# Editing a nanobody against a Roadblock/LAMTOR2 domain-containing protein

The starting design is a 116-residue nanobody modelled against a largely helical face of a Roadblock/LAMTOR2 domain-containing protein from an unclassified Symploca. All structures are predicted, and every outcome comes from comparing computed interfaces, with nothing measured.

Target sequence: MKSYSDSEDILNALEILFDWFITRTIGIDGIALVLNSNIIARSERSEEEFDTTVIASLLANLSETTIETLGDNINLCYVNLITQNANGELQAWTIVYPYENYRLIFSGKIDREKKIQLDQAVDSYVQDLVPLIKSYDNIT

Starting design: QVQLVESGGGLVQPGGRLRLSCAASGFNINYAEIQWYRQSPGTERELVAAIPFSGTLIDYGDSVKGRFTISRDNAKTTVYLEMNSLKPEDTATYYCSARYSKGNYWGRGTQVTVSS

Backbone model:
Amino acid sequence: MKSYSDSEDILNALEILFDWFITRTIGIDGIALVLNSNIIARSERSEEEFDTTVIASLLANLSETTIETLGDNINLCYVNLITQNANGELQAWTIVYPYENYRLIFSGKIDREKKIQLDQAVDSYVQDLVPLIKSYDNIT
Amino acid sequence: QVQLVESGGGLVQPGGRLRLSCAASGFNINYAEIQWYRQSPGTERELVAAIPFSGTLIDYGDSVKGRFTISRDNAKTTVYLEMNSLKPEDTATYYCSARYSKGNYWGRGTQVTVSS
């Protein structure tokens, strides 16, 4: 089917762009596109892994906590999480809600001083990714 | 099958201009990143320019930045490299390359010689 071939081409194009962003941005070591709790496109450095079960649980808990606390007329747009391990190493997780049931997750090691630059880069990259996500949605 | 065919190379004097073309067939160029590489004898291939399917995401090698311009015409399935202010050190075989799906594909190359 031509539409099935086009949908896989779009996901592969997204992964090419993920690799572009990873190789050019300190603080982005992995990017994943999630639809209905499933990672449908990803790219990451060899030392970085996305655990599908952890990601699905995080996204579900964020949605459920928001509804329970703030009501069902409030929608998440953007979530930043910065974690620190026992060695003092910082990890940034940025979750973007770009369109419908899609979620973009950016992950990477950061310095505190570069957080503003990272946020600006992610915003720009999301603008580049949204058209492809919409194209994928329109044919699936 | 994926094919990339370069053209537009030749002999040019220092300070001159050339336009290279990369004609692509056998795949959907809208979902491919196109790259230009160059190689002189005895050296490794060097990235010259890269353009993914979005025209706002462009990368240039440091030695050509400001002098070369990559562009794409998806309707003609062609990618161009406009080379200005050419120097003798730009002499090389220039290759068109595509990242598409899970593969990397290469043309046969076109020679550019910058000499007085």
């Amino acid at each position: 089917m031509k539409s099935y071939s086009d949908s896989e081409d779009i996901l592969n194009a997204l992964e090419i762009l993920f690799d572009w962003f990873i190789t050019r941005t300190i603080g982005i070591d992995g990017i994943a596109l999630v639809l209905n709790s499933n990672i449908i496109a990803r790219s990451e450095r060899s030392e970085e892994e996305f655990d599908t079960t952890v990601i699905a649980s995080l996204l579900a808990n964020l949605s459920e906590t928001t509804i329970e606390t703030l009501g069902d007329n409030i929608n998440l747009c953007y979530v930043n999480l910065i974690t620190q391990n026992a060695n003092g190493e910082l990890q940034a997780w940025t979750i973007v809600y770009p369109y419908e049931n899609y979620r973009l997750i950016f992950s990477g090691k950061i310095d505190r001083e570069k957080k503003i630059q990272l946020d600006q880069a992610v915003d720009s990259y999301v603008q580049d990714l949204v058209p492809l996500i919409k194209s994928y949605d329109n044919i699936t | 099958q994926v094919q990339l065919v370069e053209s537009g190379g030749g002999l040019v004097q220092p300070g001159g201009r050339l336009r290279l073309s990369c004609a692509a067939s056998g795949f959907n160029i809208n979902y491919a990143e196109i790259q230009w590489y160059r190689q002189s004898p005895g050296t490794e291939r060097e990235l010259v320019a890269a353009i993914p399917f979005s025209g706002t995401l462009i990368d240039y090698g440091d030695s050509v930045k400001g002098r070369f311009t990559i562009s794409r015409d998806n309707a003609k399935t062609t990618v161009y490299l406009e080379m200005n202010s050419l120097k003798p050190e730009d002499t090389a075989t220039y290759y068109c390359s595509a990242r598409y799906s899970k593969g990397n594909y290469w043309g046969r190359g076109t020679q550019v010689t910058v000499s007085s």

Numbering is sequential along each chain. The binder's E33, A50, P52, L57 and D59 surround target W20, while binder Y31 and F53 cover a neighbouring, mostly nonpolar stretch. In CDR3, R99, Y100, S101 and K102 make polar contacts with target D19, D9, N12 and E15, respectively. Each trial edits the best binder so far, called the parent sequence.

## Trial 1: A50F, L57K and R99F

A50F and L57K replace residues touching target W20, and R99F removes the salt bridge to target D19. Computed binding goes down sharply, and the variant cannot be placed reliably. Crowding, a charge beside aromatic rings and the lost bridge are all possible causes.

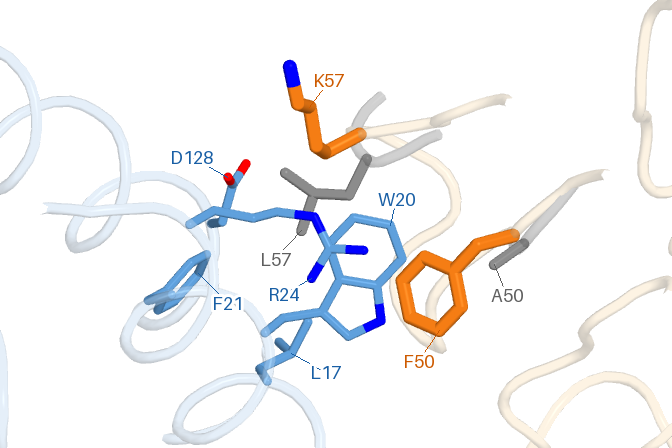
L57K and A50F, overlaid on the parent pose near target W20, F21 and D128, with old side chains gray, new ones orange and target residues blue. The close-ups each come from a single predicted structure, whose polar contacts are dashed; a bond that most other predictions lack is treated as absent in the text.

## Trial 2: Y31F, R99Y and S101N

Y31F removes a hydroxyl near target D9, I10 and A13, while R99Y and S101N replace the partners of target D19 and N12. The variant ranks far lower. Its position is uncertain, so contacts offer no explanation, although it again lacks the positive charge at binder position 99.

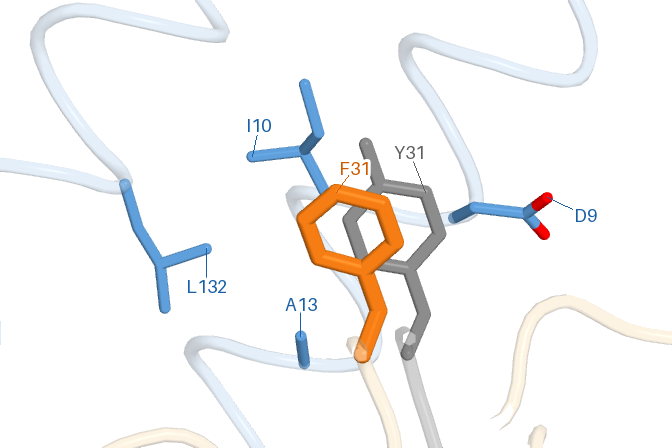
Y31F beside target D9, I10, A13 and L132.

## Trial 3: A50V and D59F

A50V and D59F enlarge residues lying against target W20, where the aspartate also pairs with target R24. Predicted binding is much weaker, with no dependable pose. Losing the charge pair or crowding the tryptophan could be responsible.

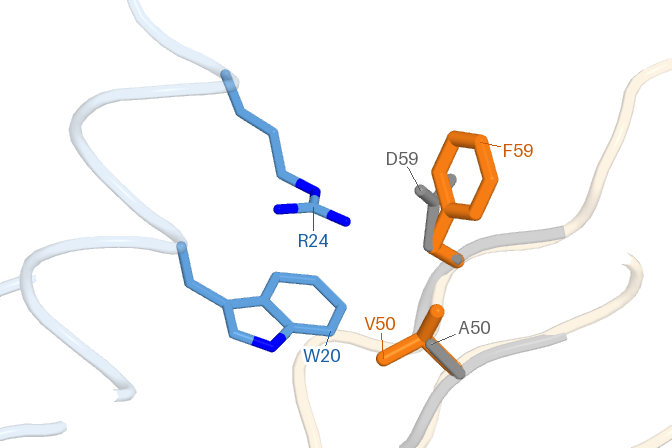
D59F and A50V, overlaid on the parent pose near target W20 and R24.

## Trial 4: L57Y, R99K and K102R

L57Y changes a leucine touching target W20, F21 and D128, while R99K and K102R exchange the basic partners of target D19 and E15. The variant is far inferior by the score and finds no settled placement. Conserving charge is evidently insufficient, but no single edit can be blamed.

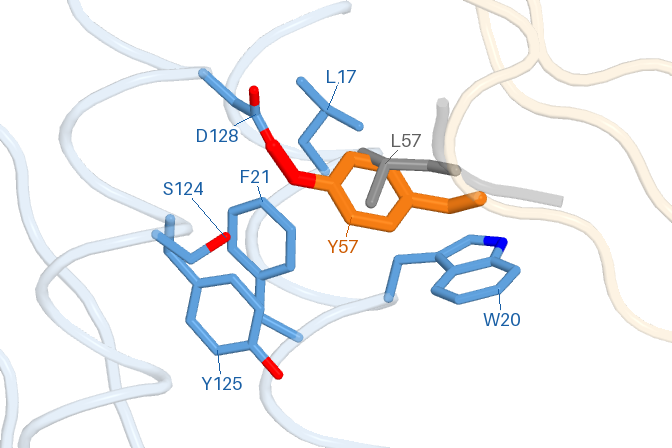
L57Y among target W20, F21, Y125 and D128.

## Trial 5: P52S, S54T and R99K

P52S replaces a proline against target L17 and W20, S54T alters a serine with no stable contact, and R99K changes the partner of target D19. Predicted binding is improved, and all three edits enter the parent sequence.

Binder S52 only grazes the proline's former neighbours, T54 reaches target L132, and K99 keeps the contacts with target I16 and D19. Threonine's added methyl group or a more flexible CDR2 may help, though neither is isolated.

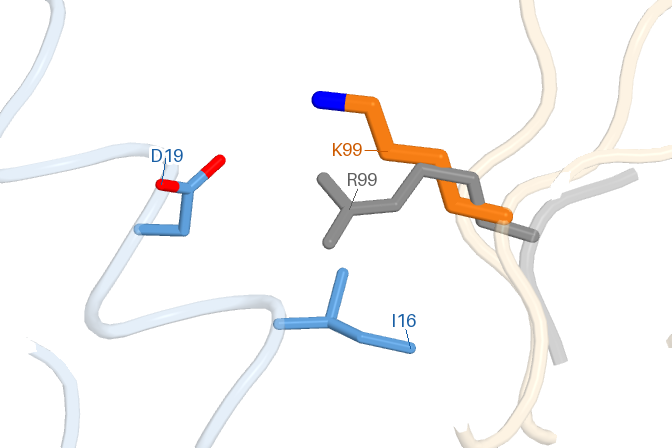
R99K beside target I16 and D19.

## Trial 6: F53V

F53V shrinks a side chain resting on target A13, L17 and L132. Computed binding goes up greatly, and the edit is kept. Valine sits against target I16 and L17, and binder T54 and T56 gain hydrogen bonds to target D128. The smaller hydrophobic group probably lets CDR2 settle more snugly.

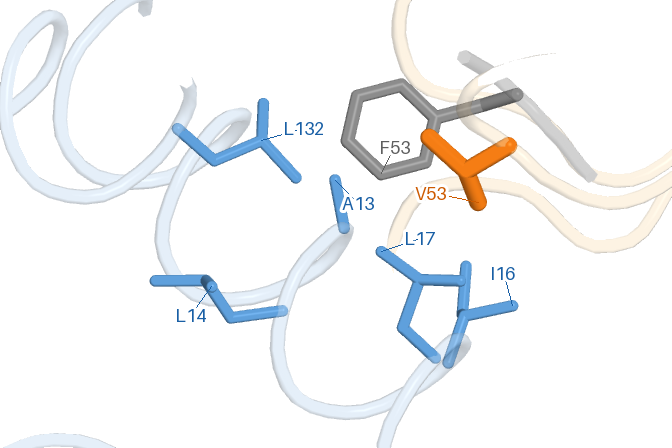
F53V among target A13, I16, L17 and L132.

## Trial 7: S101R

S101R replaces the serine hydrogen-bonded to target N12. Predicted binding is essentially unchanged, and the parent sequence stands. Arginine touches target Y4 and forms a salt bridge with target D9, but binder Y100 loses its hydrogen bond to that aspartate, so gains and losses may cancel.

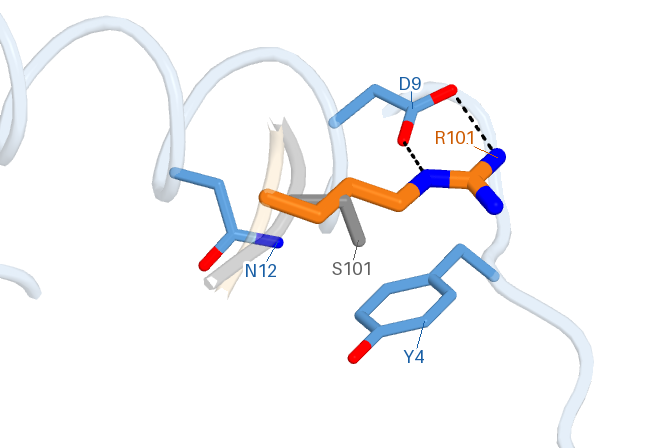
S101R near target Y4, D9 and N12.

## Trial 8: S52L and K99R

S52L enlarges a residue touching target W20, and K99R restores arginine opposite target I16 and D19. The variant ranks far lower. Arginine keeps the salt bridge and leucine meets target L17 and W20, but binder E33 and A50 leave that tryptophan and T54 loses its hydrogen bond to target D128. Leucine's bulk plausibly displaces its neighbours, although it is not tested alone.

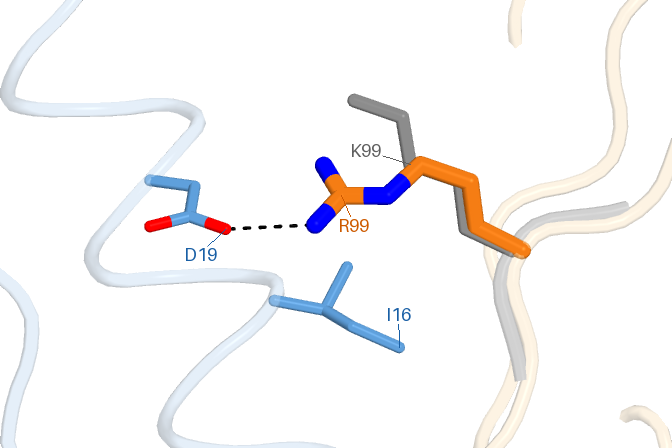
K99R beside target I16 and D19.

## Trial 9: Y100N

Y100N removes a tyrosine that lies against target D9 and hydrogen-bonds to it. Predicted binding is greatly reduced. Asparagine merely brushes target I16, which binder K99 no longer touches, and added contact between binder S101 and target N12 does not compensate. The short amide probably lacks the ring's reach and surface.

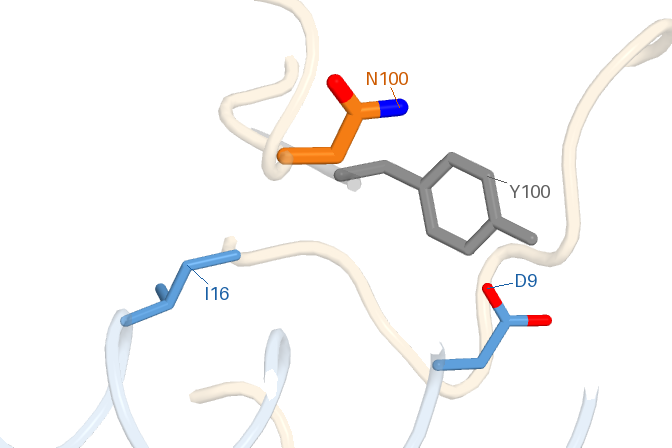
Y100N near target D9 and I16.

## Trial 10: T56H and I58V

T56H changes a hydrogen-bond partner of target D128, and I58V trims a residue that scarcely reaches target W20. Computed binding stays about level, and neither edit is kept. Histidine preserves the bond and valine remains peripheral, which may explain the tolerance.

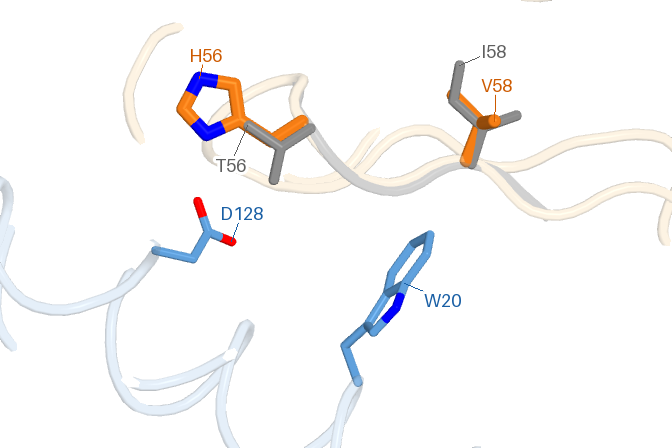
T56H and I58V near target W20 and D128.

## Trial 11: T54V and K102S

T54V removes a hydroxyl bonded to target D128, and K102S removes the salt bridge to target E15. The variant ranks about the same and is not adopted. Valine takes over contact with target L17 from binder V53, serine finds no lasting partner, and binder T56 also loses its bond to target D128. These polar links may contribute little, perhaps because water competes for them.

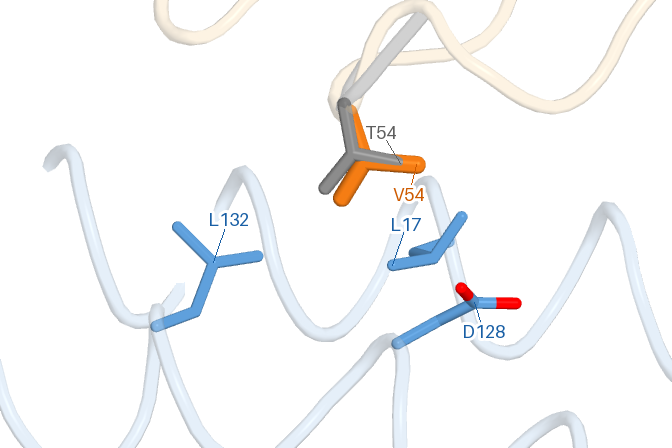
T54V among target L17, D128 and L132.

## Trial 12: E33L, A50E and S101T

E33L and A50E alter residues against target W20, and S101T changes the hydrogen-bond partner of target N12. Predicted binding is much weaker. Leucine and glutamate still touch the tryptophan, but threonine only skims the target. CDR2 gains contacts around target D128 and L132, while binder Y31, V53 and D59 lose target A13, I16 and W20, respectively. This suggests an unfavorable shift, possibly from placing a larger, charged group at binder position 50.

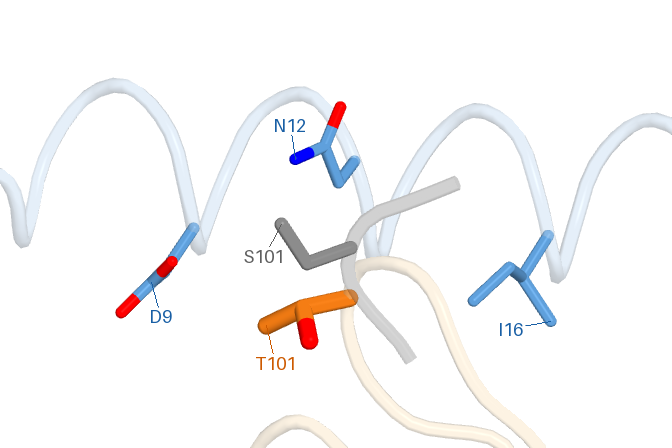
S101T near target D9, N12 and I16.

## Trial 13: Y31D and V53A

Y31D replaces the ring covering target D9, I10, A13 and L132, and V53A shortens the contact with target I16 and L17. Computed binding goes down steeply, and no trustworthy arrangement emerges. Lost nonpolar surface and repulsion from target D9 are plausible reasons.

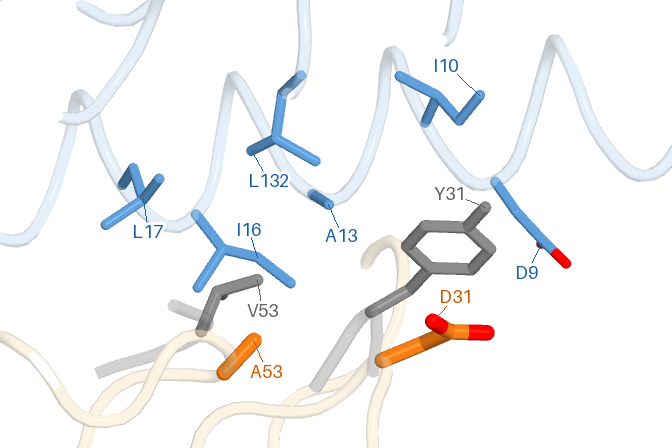
Y31D and V53A, overlaid on the parent pose near target D9, A13, I16 and L17.

## Trial 14: L57F and S101G

L57F replaces the leucine on target W20 and F21, and S101G removes the serine bonded to target N12. The variant is superior by the score and becomes the parent sequence.

Phenylalanine retains leucine's contacts and extends to target Y125 and D128. Glycine itself makes little contact, but binder Y100 now touches target Y4, K102 forms a backbone hydrogen bond with it, and framework V2 meets target M1. Both fuller aromatic packing and a freer CDR3 may contribute.

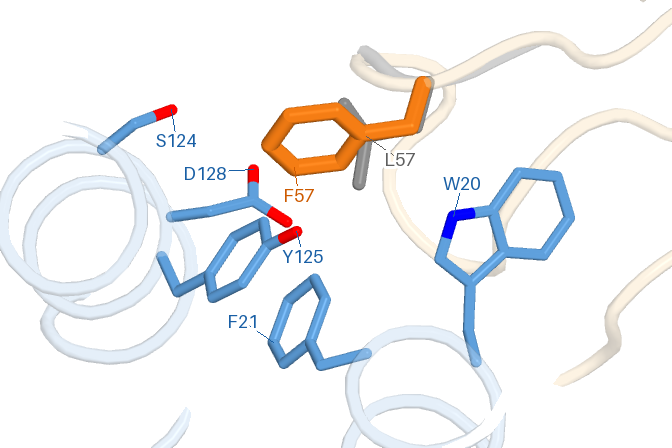
L57F among target W20, F21, Y125 and D128.

## Trial 15: V53F

V53F restores phenylalanine where valine touches target I16 and L17. Predicted binding is reduced. The ring returns to target A13, L17 and L132, and neither it nor binder K99 holds target I16, supporting the inference that valine fits this site better.

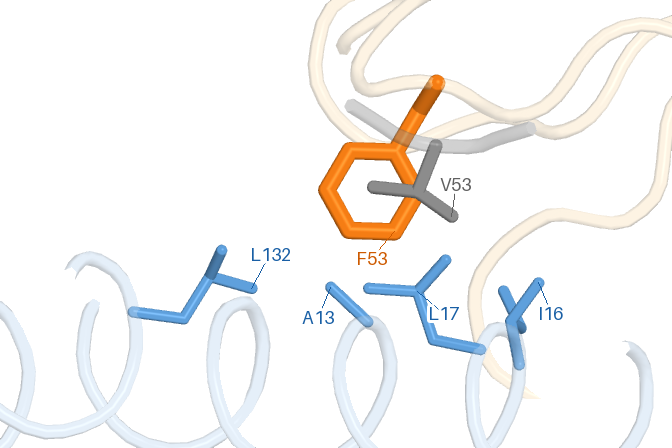
V53F among target A13, I16, L17 and L132.

## Trial 16: Y100K and K102H

Y100K replaces the tyrosine on target Y4 and D9, and K102H replaces the lysine engaging target Y4, N12 and E15. The variant ranks far lower. The new lysine pairs with target D9, but histidine has no stable partner, and binder V2 and K99 lose target M1 and I16, respectively. A salt bridge apparently cannot replace this wider network.

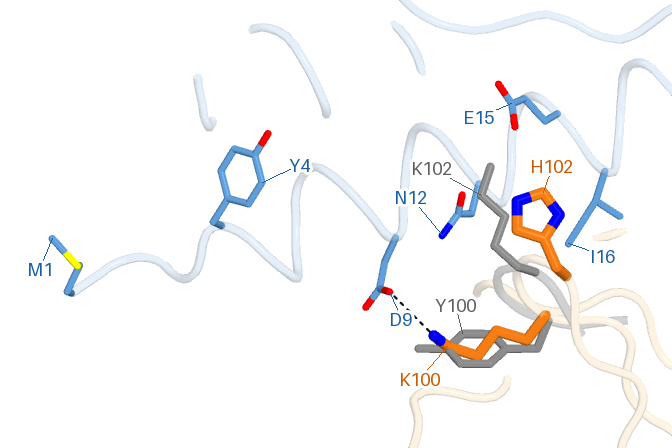
Y100K and K102H near target Y4, D9, N12 and E15.

## The final design and what the predictions favor

The best design comes from trial 14 and ranks far higher than the start, with a confidently predicted interface. It carries P52S, F53V, S54T, L57F, R99K and S101G.

Final design: QVQLVESGGGLVQPGGRLRLSCAASGFNINYAEIQWYRQSPGTERELVAAISVTGTFIDYGDSVKGRFTISRDNAKTTVYLEMNSLKPEDTATYYCSAKYGKGNYWGRGTQVTVSS

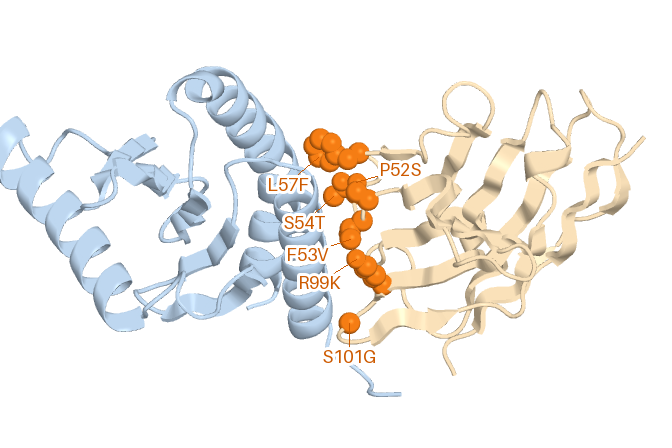
The final complex, with the target pale blue, the binder pale orange and side chains that differ from the start as orange spheres.

The predictions favor nonpolar side chains sized to their sites. The clearest case is valine at binder position 53, against target I16 and L17. Combined edits suggest phenylalanine at 57 for target W20, F21 and Y125, small residues at 50 and 52, and a retained tyrosine at 31.

Around this core, they favor binder Y100 against target Y4 and D9 and, less directly, K99 opposite target D19 and D59 opposite target R24. Binder positions 54, 56, 58 and 101 tolerate some variation. Binder K102 appears replaceable when it only pairs with target E15, but may matter more once it also engages target Y4 and N12.

The changes to avoid in the binder are phenylalanine at 53 and loss of the ring at 100. On the weaker evidence of grouped edits, the predictions also disfavor bulk at 50 or 52, acidic residues at 31 or 50, and aromatic replacements for the charges at 59 and 99.